# A minibinder against an Azospirillum phage tail assembly protein

The starting design is a helical minibinder of 76 residues, modelled against a phage tail assembly protein from Azospirillum, or possibly one domain of it. All structures and binding effects described here are predicted by computation, and none has been measured.

Target sequence: MSDNTVILKKPIQAHGDEVTTLTFREPNGDDVMTCGYPLQMHSDGSAVPIAGVVGKYISRLANIPASSVKTLSVTDFQNCMMVVLPFFTGAAESNPDPVNGD

Starting binder sequence: SLPPAVLSKYKELLRAAGRRRARRVLREAKTEAQRKKALKRVAKTMDPVARYLFTMFINMADEKELLEVLRGVASD

Structure prediction before any mutation:
């Protein structure tokens, strides 16, 4: 599915080849135990990504070395983060449609 | 300019907030600025992680991308 593929704006080197796309598998419990939780919750109710942990997920989920992840442009890292982090929120909880629209 | 995978995943976040909210934004917001403001109000109905992610999406997306996501959810 295209939902888990990022086309890189700046190609990187991984496994001895030039890589222009990264495809992310869905994380499992082993990934969580290995990488940790990629978001930090603050007392004001906000959540902030933990870039180091996100980088570990990028490496594992796209099957590229950590050294390759370190060479991603900031924009490409951010785009990868935007694909990876939703795995940790999902649609499990949502507010009902606003009845106020009535 | 945002990857298609990003558009797809953030459409799912908006879908969880509700089709009626997406339709209201499309109906009532006439400019890009109004649309972003309305979408940030929708983001406030989401859990904290989803709110952070959707707010980041709102700030990064161009008008075409915002409309694609809105129309995709509204048509469901």
């Amino acid at each position: 599915m295209s939902d888990n593929t990022v086309i890189l704006k700046k190609p990187i080197q991984a496994h001895g080849d030039e890589v222009t796309t990264l495809t992310f598998r869905e994380p499992n419990g082993d990934d969580v135990m290995t990488c940790g939780y990629p978001l930090q919750m603050h007392s004001d109710g906000s959540a902030v990504p933990i870039a180091g942990v996100v980088g570990k997920y990028i490496s594992r989920l796209a099957n590229i070395p950590a050294s390759s992840v370190k060479t991603l442009s900031v924009t490409d890292f951010q785009n990868c983060m935007m694909v990876v982090l939703p795995f940790f929120t999902g649609a499990a909880e949502s507010n009902p449609d606003p009845v106020n629209g009535d | 300019s945002l990857p298609p995978a990003v558009l797809s995943k953030y459409k799912e976040l908006l879908r969880a907030a509700g089709r009626r909210r997406a339709r209201r934004v499309l109906r009532e917001a006439k400019t890009e600025a109004q649309r972003k403001k309305a979408l940030k109000r929708v983001a406030k109905t989401m859990d904290p992680v989803a709110r952070y992610l959707f707010t980041m999406f709102i700030n990064m997306a161009d008008e075409k991308e915002l409309l694609e996501v809105l129309r995709g959810v509204a048509s469901d």

The binder presents two helices. In helix 1, A5, S8 and K9 meet the target's loop at D3 and N4, while V6, K9 and Y10 lie against the target helix bearing M82, V83 and P86. In helix 4, L53, M56, F57 and M60 cover the same target helix, and P48, V49 and Y52 reach the target's strands. Target M82 sits between the two binder helices.

## K9Y and Y10F

The mutant carrying K9Y and Y10F underperforms the starting design in silico. Binder K9 hydrogen-bonds to target N4 and rests on V83 and P86; tyrosine keeps only P86 and bonds to target T89 instead. Binder F10, lacking a hydroxyl, loses the bond to the backbone of target M82, as well as contact with P86. The pose shifts, and neither replacement can be blamed alone. The starting design remains the current lead.

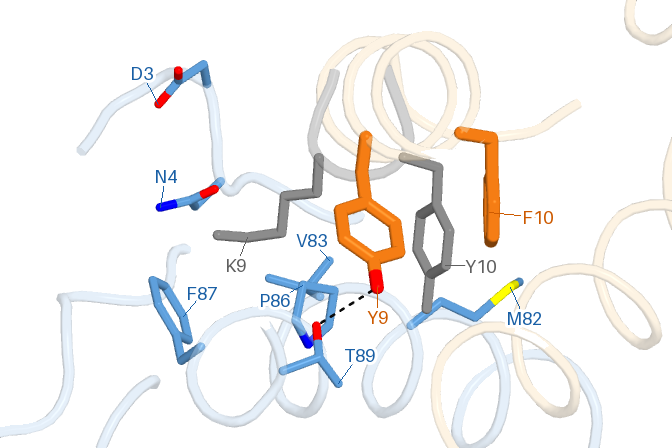
K9Y and Y10F, with old side chains in gray, new ones in orange, and target residues including N4, M82, P86 and T89 in blue. Dashes in these pictures mark polar contacts in a single prediction; the description keeps to bonds found in a majority of the models.

## L7M and Y10M

Pairing L7M with Y10M is computed to be favorable. Binder position 7 has no lasting target contact with either side chain. M10 gives up tyrosine's hydrogen bond and its contact with target P86 but stays against target M82, while binder V6 gains target N79 and binder L53 gains M82. Flexible methionine may let the helices settle more closely, although the two replacements are not separated. Both enter the current lead.

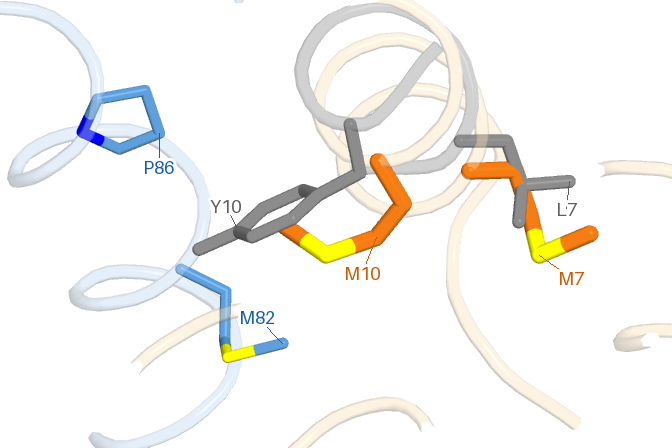
Y10M and L7M with target M82 and P86.

## A5L and V49L

With A5L and V49L, the design is a far poorer predicted binder than the current lead. Binder position 5 trades target D3 for N4, and L49 adds target F88 to its contacts with L39 and T89. However, the pose moves, and binder K9 loses target N4 and V83. The added bulk plausibly disturbs the seating of helix 1.

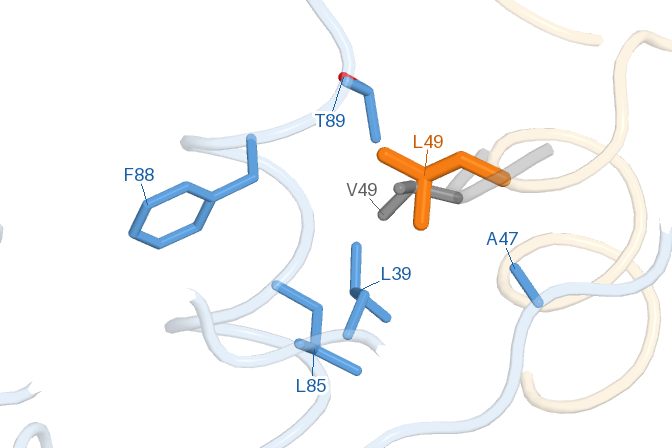
V49L with target L39, F88 and T89.

## D47E

D47E, in the loop before helix 4, is computed to be unfavorable. The aspartate only grazes target T89 and G90, whereas the longer glutamate hydrogen-bonds to the G90 backbone. Meanwhile, the backbone of binder S1 loses its bond to target K9, so a local gain comes with a distant loss.

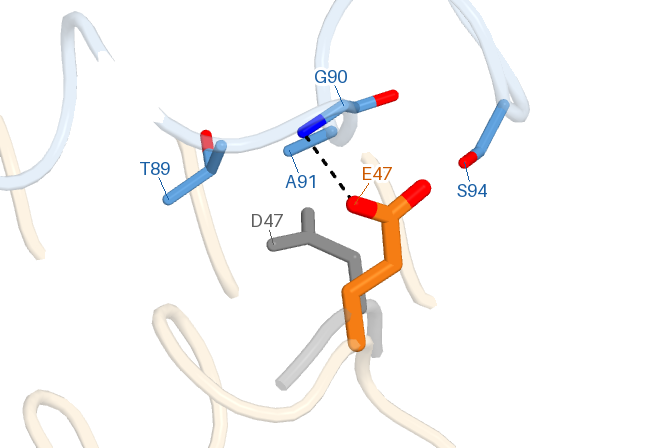
D47E with target T89, G90, A91 and S94.

## L13K

The L13K mutant underperforms in silico. Either side chain at this helix 1 position merely brushes target T89, but binder V6 now loses target N79, and binder K9 loses target N4 and V83. The cost therefore appears to be indirect.

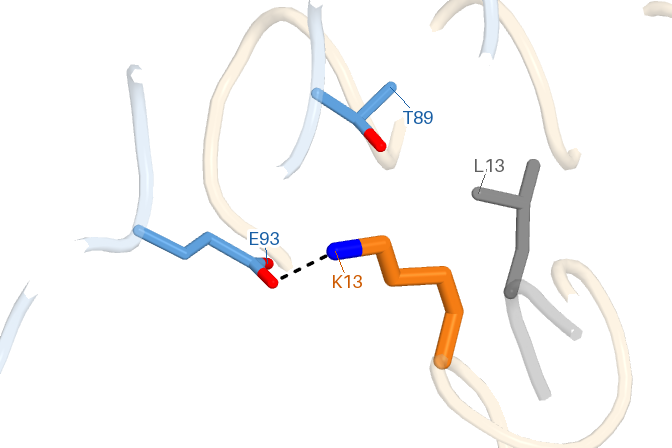
L13K with target T89 and E93.

## P3S and R21Q

Together, P3S and R21Q give a poorer predicted binder. The ring of binder P3 rests on target N79, while serine only skims target T5, V6 and I7. Position 21, in helix 2, makes no steady contact before or after. Losing proline's packing and rigidity is a possible cause, though this pair cannot establish it.

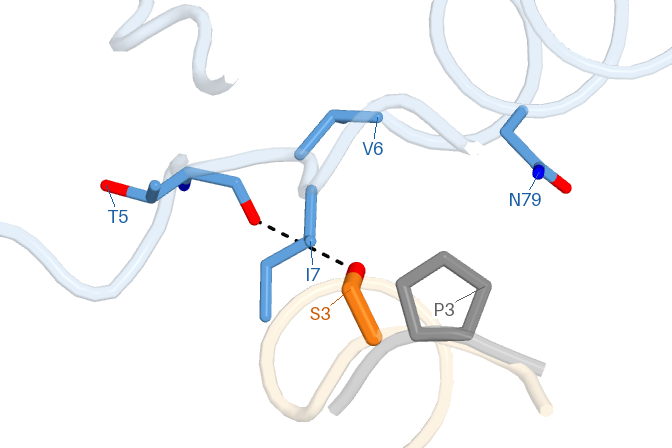
P3S with target T5, V6, I7 and N79.

## P48Y

P48Y is computed to be strongly unfavorable. Binder P48 fits against target M41 and G45, and with tyrosine the complex can no longer be placed reliably. Proline is compact and suits the start of a helix, so a large aromatic ring may both crowd the target's strands and unsettle helix 4.

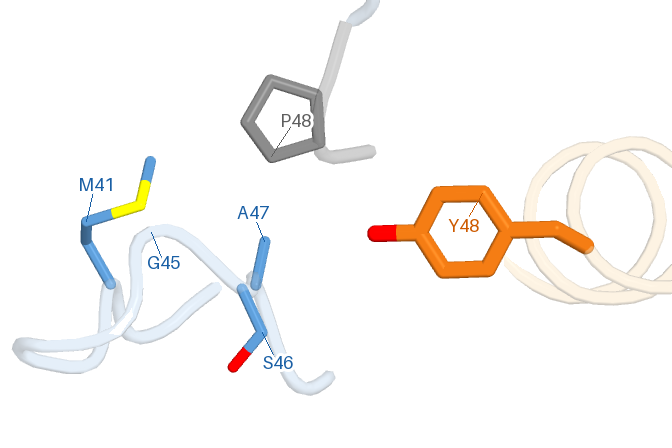
P48Y laid onto the earlier design's pose, with target M41, G45, S46 and A47.

## A16E and K44T

The combination of A16E and K44T underperforms the current lead in silico. Binder A16 has only a glancing contact with target N95 and P96, which glutamate does not maintain. Position 44, in helix 3, has no steady target partner in either form. The contacts do not explain this result.

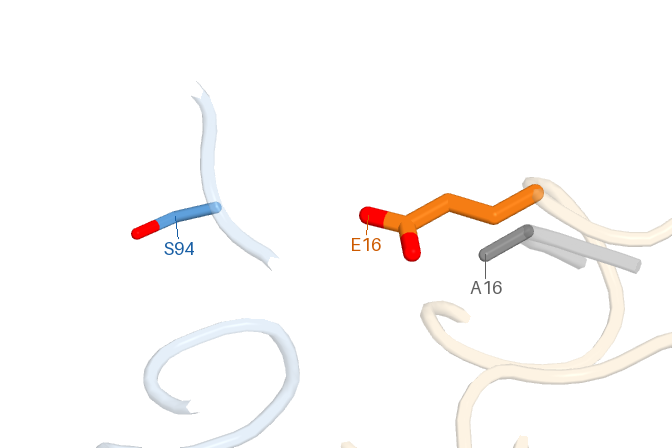
A16E with target S94.

## Y52R

Y52R yields a poorer predicted binder. Arginine preserves tyrosine's contact with target P49 and adds a hydrogen bond to the backbone of target A47. Yet the binder shifts, and its N-terminal region loses contacts with target N4, K9 and N79. Aromatic rings stack well on proline, which may help hold the original orientation.

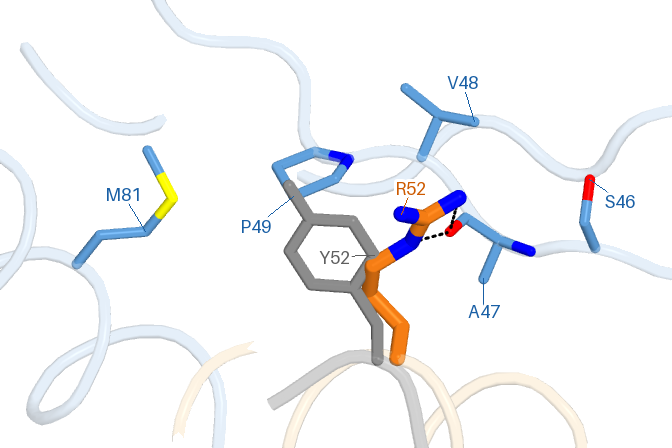
Y52R with target A47, P49 and M81.

## G18W

The G18W mutant underperforms by a wide margin in silico. Binder G18 lies in a loop without steady target contact, and tryptophan leaves the binding arrangement uncertain. Glycine allows backbone angles that other residues resist, so the damage may be to the turn after helix 1.

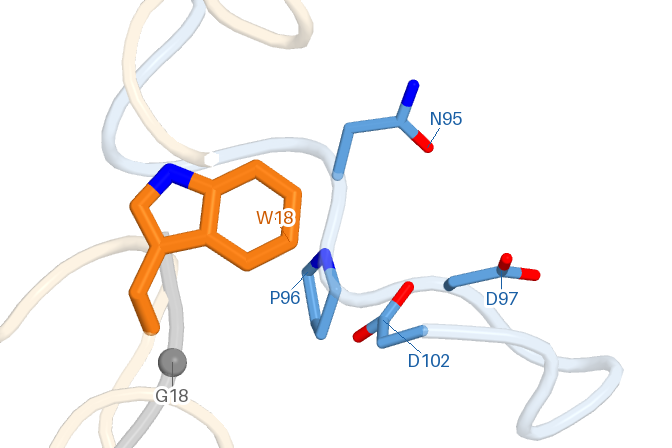
G18W with target N95, P96, D97 and D102.

## P3T

P3T is computed to be unfavorable. Threonine leaves target N79 for faint contacts with D3, T5 and V83. New packing appears elsewhere, including binder P4 on target D3, but hydrogen bonds to target K9 and N4 disappear. Taken with the serine mutant, this suggests that proline helps position the binder's N terminus.

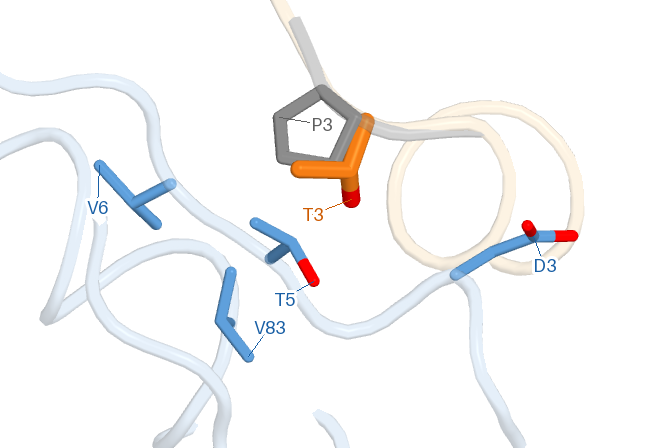
P3T with the old binder laid onto the new pose, showing target D3, T5, V6 and V83.

## V6F and A16N

Introducing V6F and A16N makes a poorer predicted binder. Binder F6 keeps target M82 but loses N79, and binder N16 finds no steady partner. Binder L2 and P3 gather on target M82, while binder K9 exchanges target N4 and V83 for T89. The larger ring may displace helix 1, but its effect is not isolated.

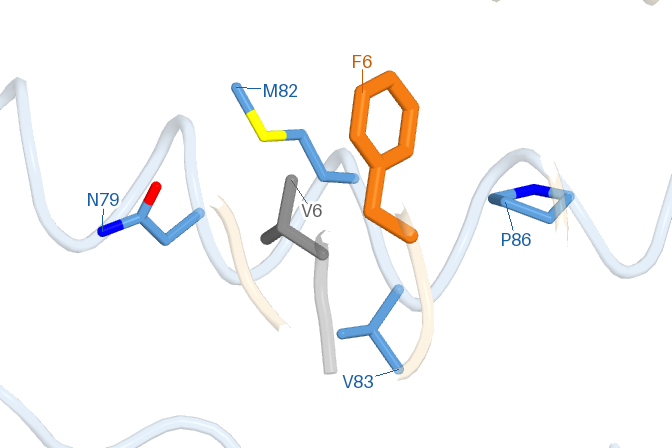
V6F with target N79, M82, V83 and P86.

## A5L

On its own, A5L underperforms in silico. Alanine touches only target D3, whereas leucine also reaches N4 and V83. Binder K9 loses its bond to that same N4, and binder S1 and V6 lose contacts too, suggesting that leucine intrudes on an existing network. The deficit is smaller than when V49L accompanies it.

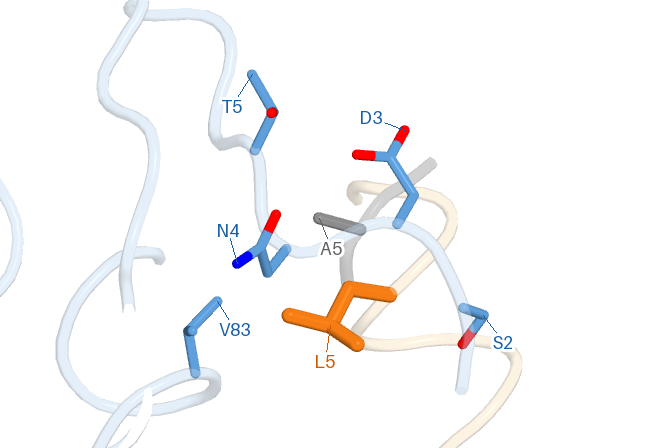
A5L with target D3, N4 and V83.

## M56L

The M56L mutant outperforms the current lead in silico. In helix 4, leucine retains target Q78 and M82 but no longer reaches M81. The contacts offer no clear reason for the gain, though a less flexible hydrophobic side chain may cost less to fix in place. This mutant becomes the current lead.

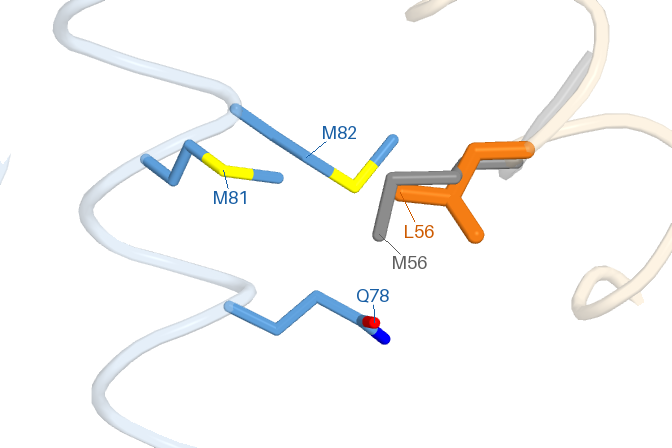
M56L with target Q78, M81 and M82.

## A5S and A50S

A5S with A50S is computed to be highly unfavorable. Binder S5 swaps packing against target D3 for a hydrogen bond to N4, while position 50 stays at the fringe of target T89. The pose changes, binder P3 and V6 both leave target N79, and binder S1 releases target K9. Serine favors helices less than alanine does, so either replacement could contribute.

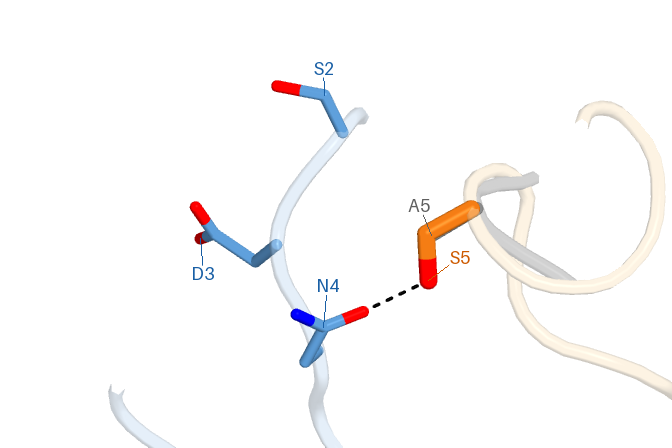
A5S with the old binder laid onto the new pose, showing target S2, D3 and N4.

## E12K and L56M

E12K together with L56M gives a better predicted binder. Binder E12 places a negative charge near target D3; lysine forms a salt bridge there, and binder K9 now also leans on D3. Restored M56 regains target M81. Both replacements are kept. This mutant differs only by E12K from the design that M56L displaced, which points to the charge reversal as the source of the net gain.

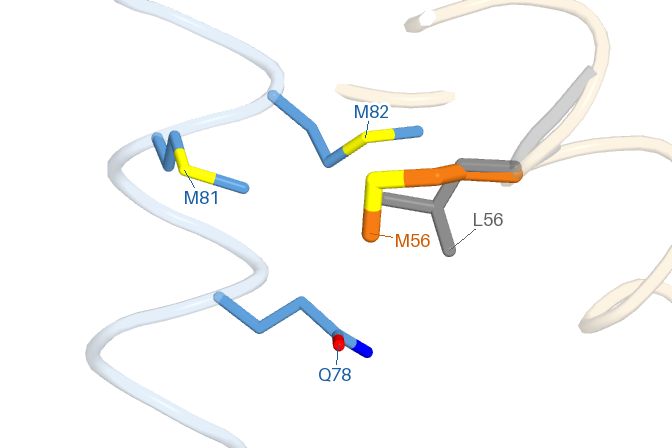
L56M with target Q78, M81 and M82.

## The resulting design

The best design overall carries L7M, Y10M and E12K. It far outperforms the starting design in silico, and its interface is predicted with confidence.

Final binder sequence: SLPPAVMSKMKKLLRAAGRRRARRVLREAKTEAQRKKALKRVAKTMDPVARYLFTMFINMADEKELLEVLRGVASD

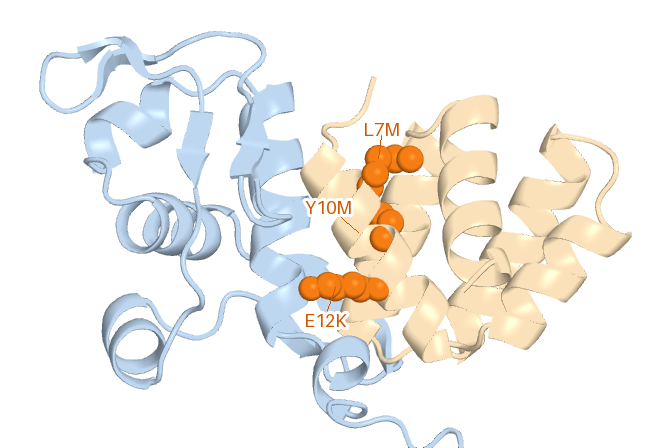
The whole final complex, with the target in pale blue, the binder in pale orange, and side chains that differ from the start as orange spheres.

## What this target wants from a binder

The predictions favor hydrophobic cover around target M82, supplied by binder V6, M10, L53, M56 and M60, with leucine also suitable at position 56. Against the target's strands, they favor retaining binder P48, V49 and aromatic Y52. Near target D3 and N4, they favor a small alanine at binder position 5, hydrogen bonds from S8 and K9, and a positive charge at position 12. Binder P3 and G18 are also preferred, probably in part for shaping the backbone.

The predictions disfavor bulk at binder positions 5, 18 and 48, and a negative charge facing target D3. They also caution against adding a local contact at the expense of the binder's hold on target N4, K9 and N79, parts of which are lost in many of the poorer predicted binders.